The binder covers a broad surface of the SseB protein N-terminal domain-containing protein from Streptomyces, where hydrophobic side chains on strands lie among loops, helices and scattered charges.

Target: MPVVDEVAAGRRGFARLLGEFRRAAVLVPFDAQGSLWTADFNGVRWICAFSDEEALSRFAHAQQDAGREWEYRTVLGARLLDVMVPMLPGPAGVALDAGSDEGMLFPPVEGVVPEAAVVDLGGTR

Starting minibinder, 67 residues: MKFFDEDGRKLVSTSDSPEELVRRIYRLLLNPRSWGKLAIVARQIVKYGNKGSLDDESRESVEEALR

Backbone model:
């Protein structure tokens, strides 16, 4: 198959990124009340996940809460996308290493999360 | 409030609907040249996003999923 189509190349690049994330063990922090730390931005709830303790530590400092011992759990990216996202009320996605230059987002769209958790893109009549 | 990339183009706005936000993020994901812009959006989400607690049922479900 010829690889001259930039759209197809982009889709392959995303598929590799998604696969790598799904196989990765990531840290998922909890707030001071013992609840999963999430941020709601424009009506989409984002689970925050971190590649390692260093990334989580930088995040904690940016939140001005580095003096607190941050509770976290280690989980596969696939479990976040396939199991945890569908459990949350309303639209949800995952933000990986948010705050770093390598930060990434996995939105609730077809091919990323299970069909039941996909956001209806109502702009298409 | 609007948030811009390095070139001064709008990336996201606090007035975007959930669908608009998701659509924009997805378009950025499908172009690896744009992944740096996703890092900017992710920073805005954790900086300006509303921090909320899960209700007891959701909290219990999350704990079970993480076991």
């Amino acid at each position: 198959m010829p690889v001259v189509d930039e759209v197809a190349a982009g889709r392959r690049g995303f598929a590799r990124l998604l696969g790598e994330f799904r196989r990765a063990a990531v840290l998922v922090p909890f707030d001071a009340q013992g609840s999963l730390w999430t941020a709601d931005f424009n009506g989409v709830r984002w689970i925050c996940a971190f590649s390692d303790e260093e990334a989580l530590s930088r995040f904690a400092h940016a939140q001005q809460d580095a003096g607190r011992e941050w509770e976290y759990r280690t989980v596969l990216g696939a479990r976040l996308l396939d199991v945890m996202v569908p459990m949350l009320p309303g639209p949800a996605g995952v933000a990986l290493d948010a705050g770093s230059d390598e930060g990434m987002l996995f939105p609730p769209v077809e091919g990323v999360v299970p069909e039941a958790a996909v956001v209806d893109l109502g702009g298409t009549r | 409030m609007k948030f811009f990339d390095e070139d001064g183009r709008k990336l996201v706005s606090t007035s975007d609907s959930p669908e608009e936000l998701v659509r924009r993020i997805y378009r950025l994901l499908l172009n690896p040249r744009s992944w740096g812009k996703l890092a900017i959006v992710a920073r805005q989400i954790v900086k300006y996003g509303n921090k909320g607690s899960l209700d007891d049922e959701s909290r219990e479900s999350v704990e079970e999923a993480l076991r």

Every structure and binding outcome here is computed, not measured. Target residues are marked as such; all others belong to the binder.

Problem: Is Glu19→Asp/Val22→Ala/Ala39→Phe expected to keep, gain or lose binding?

Solution: It is likely to lose binding, so the start remains the running best. In the binder's first helix, Glu19 and Val22 both rest against target Leu121, and their shorter replacements let it go. Phe39 adds target Ser100 to its neighbours. The lost packing may outweigh that addition.

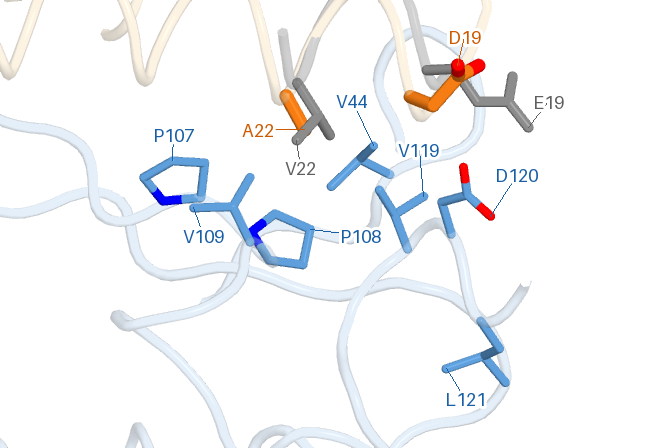
Val22→Ala and Glu19→Asp near target Pro108, Val119 and Leu121, with old side chains gray, new ones orange and target residues blue. Each close-up shows one of several predicted models, with close polar atoms joined by dashes; the text counts only contacts that most of the models share.

Problem: Can Pro32→Tyr/Leu38→Asn/Leu66→Gln out-bind the running best?

Solution: No, it is predicted to fall far short. Leu66, in the third helix, nestles among target Phe30, Val75 and Met84; glutamine leaves them, hydrogen-bonding to target Arg73 and Thr74. Tyr32 loses target Gly10, Asn38 trades target Met104 for Leu105, and the pose shifts. Polar amides probably replace these leucines poorly.

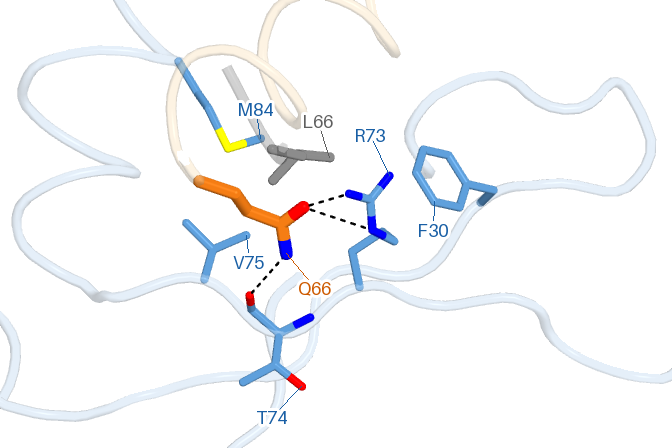
Leu66→Gln near target Phe30, Arg73, Thr74, Val75 and Met84.

Problem: Does Thr14→Ser/Arg23→Lys give the target a stronger partner?

Solution: No, the prediction is an equivalent one, and the edits are dropped. Either residue at 14 only grazes target Asn42. Lys23 gains a hydrogen bond to the backbone of target Leu121, with no evident benefit.

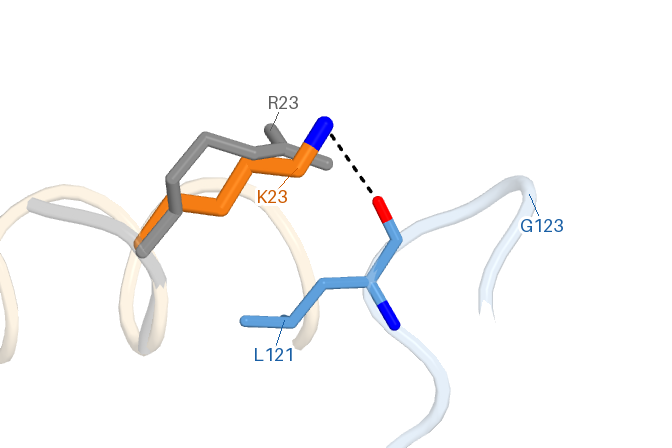
Arg23→Lys beside target Leu121 and Gly123.

Problem: Might Ile25→Tyr/Ile45→Leu be expected to bind more poorly?

Solution: Yes, poorer binding is expected. Both isoleucines press on target Trp46 and Leu105. Tyr25 bonds to the backbone of target Leu105 but gives up the tryptophan. Leu45 keeps its partners, yet Trp35, Val41 and Arg43 along the same second helix lose contacts, suggesting a patch sensitive to shape.

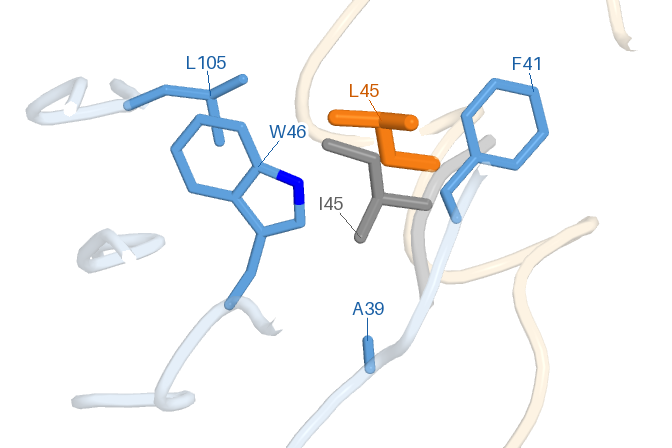
Ile45→Leu against target Phe41, Trp46 and Leu105.

Problem: Should Ser13→Tyr/Thr14→His keep, gain or lose binding?

Solution: It is predicted to keep it, leaving the running best unchanged. The backbone hydrogen bond from Ser13 to target Asn42 disappears, and neither new ring settles on the target. This edge contact seems dispensable.

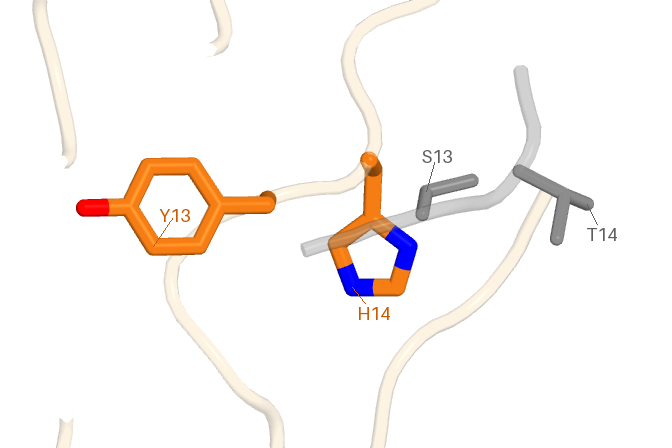
Ser13→Tyr and Thr14→His, with the old binder laid onto the new pose.

Problem: Can Val22→Lys/Ala39→Ser out-bind the running best?

Solution: No, it falls short in the prediction. Lys22 keeps target Pro108 but exchanges target Leu121 for Val119, while Ser39 adds a hydrogen bond to the backbone of target Asp101. A charge among hydrophobic neighbours may cost more than that bond returns.

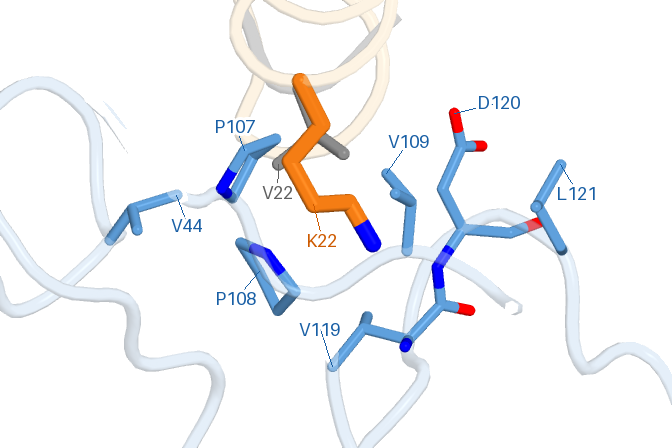
Val22→Lys near target Pro108, Val119 and Leu121.

Problem: Would Ile25→Glu/Ala39→Asn/Leu66→Asp give the target a stronger partner?

Solution: No, a far weaker one is predicted. No reliable pose emerges, so new contacts cannot be read. Ile25 lay against target Trp46 and Leu66 against target Phe30, and burying carboxylates in both hydrophobic patches is plausibly too costly.

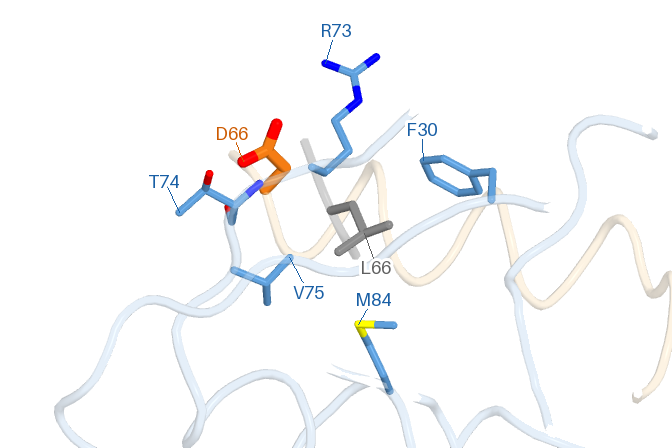
Leu66→Asp with target Phe30, Arg73, Val75 and Met84.

Problem: Might Leu30→Gln/Gln44→Leu bind more poorly?

Solution: No; modelled binding is similar, and the start stays in place. Gln30 gives up leucine's contact with target Phe14, and position 44 only brushes target Phe41 either way. Both positions appear peripheral.

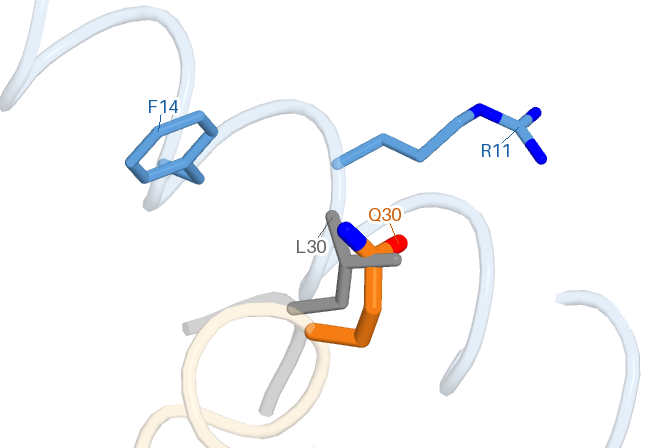
Leu30→Gln beside target Arg11 and Phe14.

Problem: Is Lys10→Phe/Asn50→Arg likely to keep, gain or lose binding?

Solution: It is predicted to gain binding and becomes the running best, carrying both edits forward. Neither residue at loop position 10 holds the target, and Arg50 retains asparagine's backbone pairing with target Asp40. Thr14 now leans on target Phe41, but the edited residues' contacts do not explain the gain.

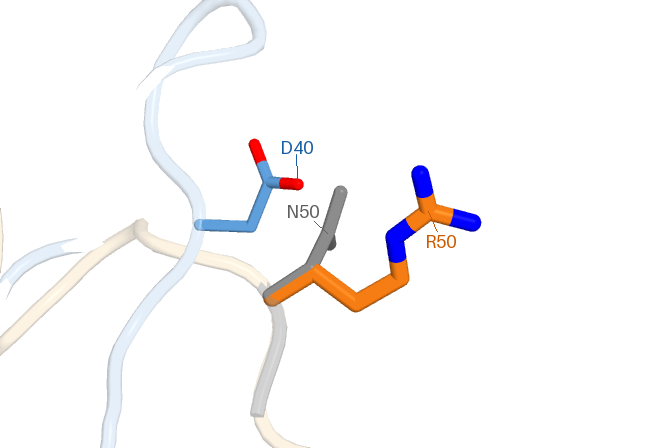
Asn50→Arg beside target Asp40.

Problem: Can Ser15→Leu/Ile25→Tyr out-bind the running best?

Solution: No, it is expected to fall far short. Tyr25 again exchanges packing against target Trp46 for a bond to the backbone of target Leu105. Leu15 loses a faint touch on target Asn42, and Phe3 and Thr14 leave target Phe41. Tyrosine's bulk is the recurring suspect, though it is not tested alone.

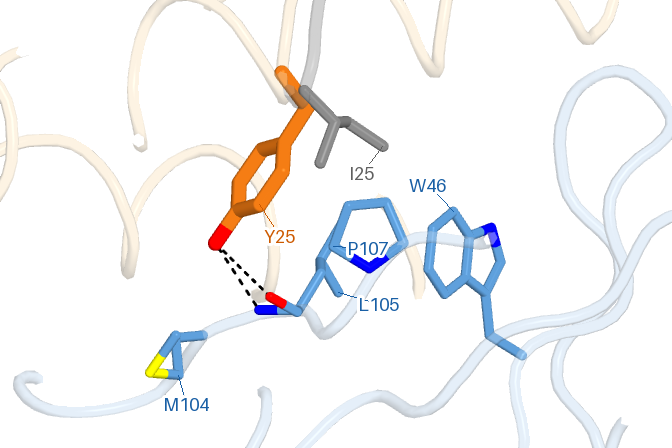
Ile25→Tyr near target Trp46, Leu105 and Pro107.

Problem: Does Ile45→Phe/Arg59→Tyr make a stronger partner?

Solution: No, a weaker one is expected. Phe45 meets the same target residues as isoleucine, Phe41, Trp46 and Leu105, though perhaps with a poorer fit. Tyr59 touches target Gly34 but forfeits arginine's hydrogen bond to the backbone of target Gln33. Either edit could be responsible.

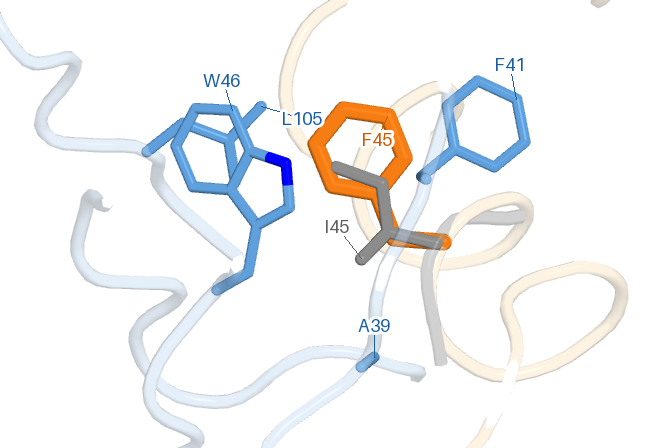
Ile45→Phe against target Phe41, Trp46 and Leu105.

Problem: Might Glu19→Phe/Leu29→Phe/Lys51→Leu bind more poorly?

Solution: Yes, poorer binding is predicted. Phe29 extends beyond target Phe14 and Pro107 to Met104, Phe106 and Val112, and the other new side chains also add packing. However, Arg23 and Leu54 lose hydrogen bonds to target Leu121 and Ser35, respectively. Extra bulk may unsettle the fit elsewhere.

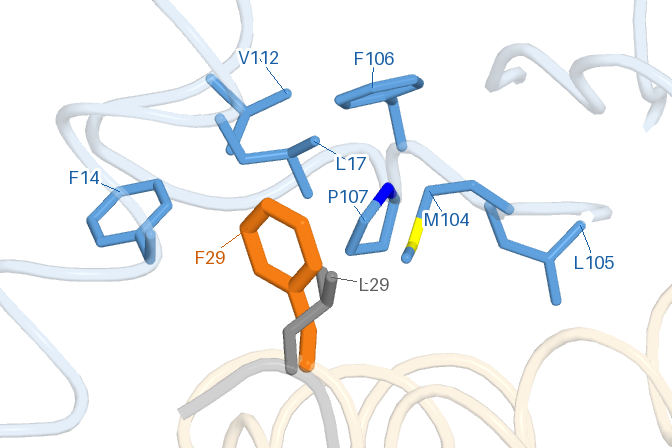
Leu29→Phe among target Phe14, Met104, Phe106, Pro107 and Val112.

Problem: Should Asp16→His/Pro18→Ala/Ser61→Ile keep, gain or lose binding?

Solution: A large loss is predicted, with no dependable pose. Previously, Asp16's backbone bonded to target Asn42, Pro18 sat on target Gly43, and Ser61 met target Met87. Aspartate and proline often stabilize the beginning of a helix, so their removal may loosen the first one.

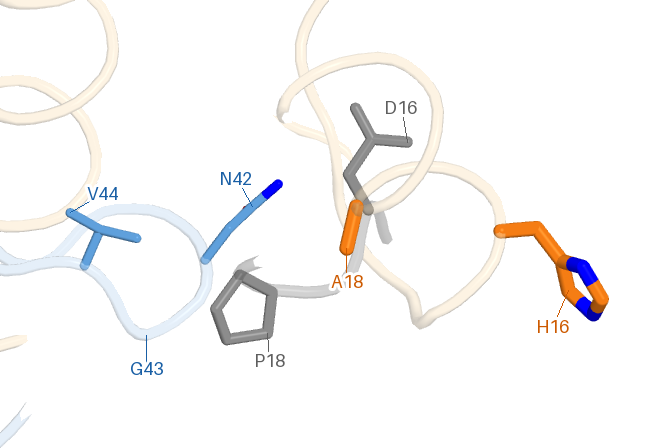
Pro18→Ala and Asp16→His near target Asn42, Gly43 and Val44, with the variant laid onto the earlier pose.

Problem: Can Tyr48→Phe/Arg50→Tyr out-bind the running best?

Solution: No, it ties in the prediction and is set aside. Either ring at 48 skims target Phe41. Position 50 pairs with target Asp40 through its backbone, which probably explains why asparagine, arginine and tyrosine all fit.

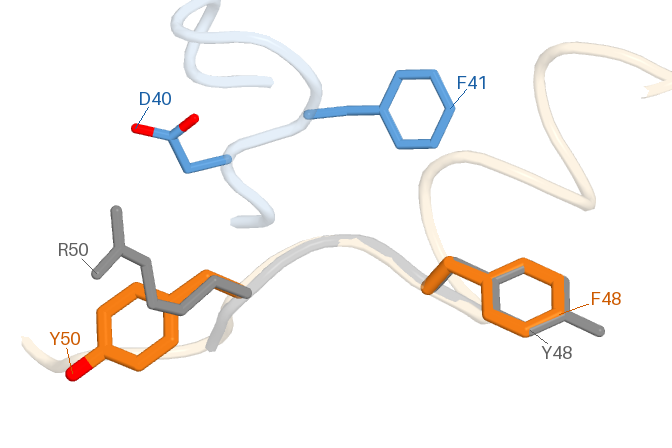
Arg50→Tyr and Tyr48→Phe beside target Asp40 and Phe41.

Problem: Would Ser15→Asp/Trp35→Asn/Gln44→Leu give the target a stronger partner?

Solution: No, it is modelled as a weaker one. Trp35 spans target Gly13, Leu17 and Met104, whereas the short asparagine hardly reaches the surface. Positions 15 and 44 remain marginal, making the lost packing the likeliest cause.

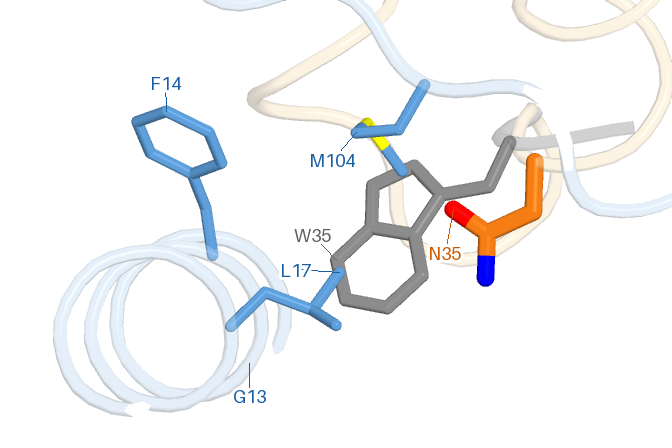
Trp35→Asn near target Gly13, Leu17 and Met104.

Problem: Might Trp35→Arg/Asp55→Glu/Glu57→Gln bind more poorly?

Solution: No; it is expected to bind better, and all three edits enter the running best. Arg35 retains only target Met104, perhaps through its long aliphatic stem, and position 55 stays off the target. Gln57, unlike the glutamate, lies against target Leu36 and Leu88 and pairs backbones with the former, while Arg59 pairs with target Gly34. This newly seated stretch may supply the gain, although no edit is isolated.

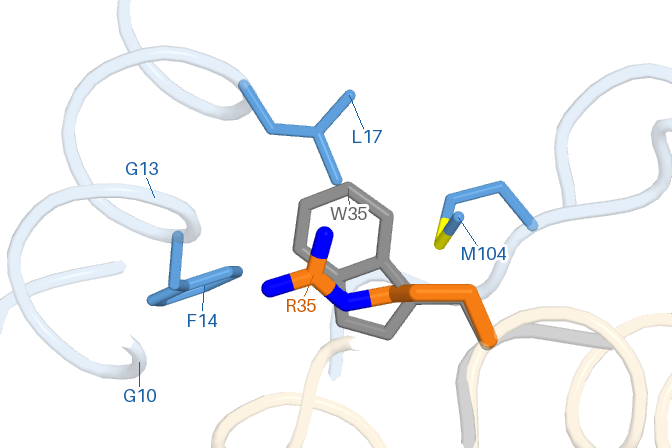
Trp35→Arg near target Gly13, Leu17 and Met104.

Problem: Is Leu38→Ser/Val62→Trp/Leu66→Glu expected to keep, gain or lose binding?

Solution: It is expected to lose heavily. Ser38 largely releases target Met104 and Leu105. Leu66, now seated on target Arg79, Val83 and Met84, gives way to a glutamate that forms a salt bridge with target Arg73. Trp62 reaches further than valine, but Gln57 and Arg59 lose their backbone pairings. The additions apparently cannot repay these losses.

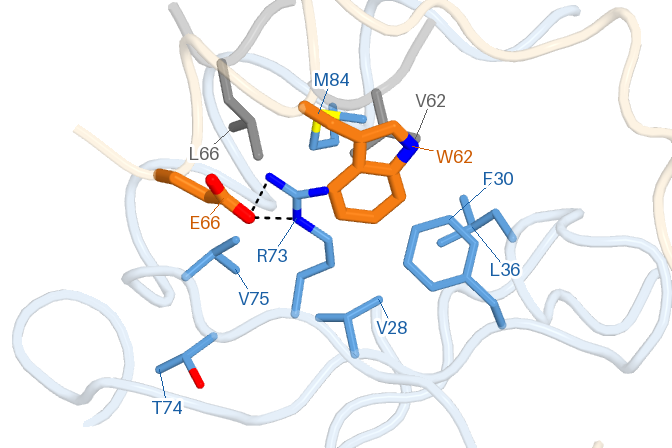
Val62→Trp and Leu66→Glu among target Phe30, Leu36, Arg73 and Met84.

Problem: Can Thr14→Ser/Leu30→Ile/Ser34→Glu out-bind the running best?

Solution: No, a tie is predicted, and the edits are not kept. Ser14 slips off target Phe41 and Ile30 off target Phe14, while position 34 still makes no lasting contact. Arg33 gains a salt bridge to target Glu6, so small changes may cancel.

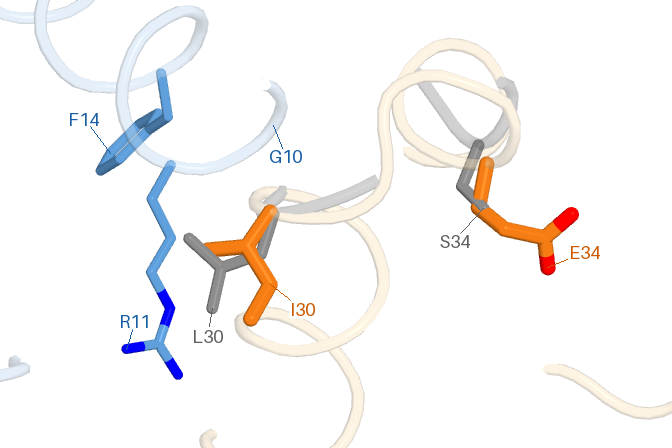
Leu30→Ile and Ser34→Glu near target Gly10, Arg11 and Phe14.

The overall best carries Lys10→Phe/Trp35→Arg/Asn50→Arg/Asp55→Glu/Glu57→Gln and is predicted to bind far better than the start, with a confidently modelled interface.

Final design: MKFFDEDGRFLVSTSDSPEELVRRIYRLLLNPRSRGKLAIVARQIVKYGRKGSLEDQSRESVEEALR

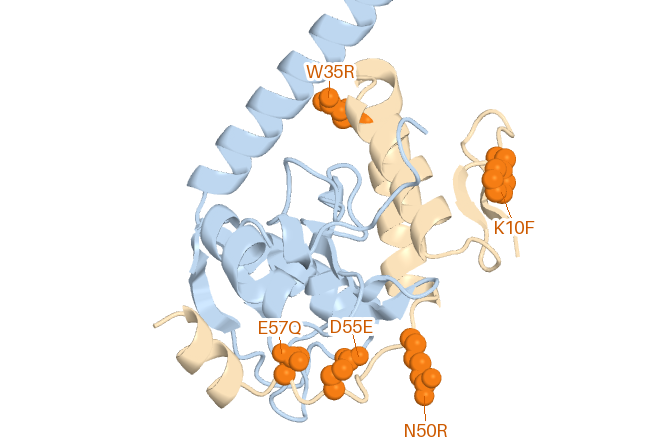
The final complex, with the target pale blue, the binder pale orange and side chains that differ from the start as orange spheres.

The predictions favor a close-fitting aliphatic core: Ile25 and Ile45 on target Trp46 and Leu105, Val22 on target Pro108 and Leu121, Leu29 on target Phe14, Leu38 on target Met104, and Val62 and Leu66 around target Met84. They also favor a long side chain at 35, retention of Asp16 and Pro18, and backbone pairing from positions 50, 57 and 59 to target Asp40, Leu36 and Gly34. Positions 13, 14, 30 and 50 tolerate varied side chains.

Because the edits come in groups, these preferences are inferences. The designs predicted to bind worse generally shrink, enlarge or add polarity to the core, so such edits are best avoided even when they offer a new hydrogen bond or salt bridge.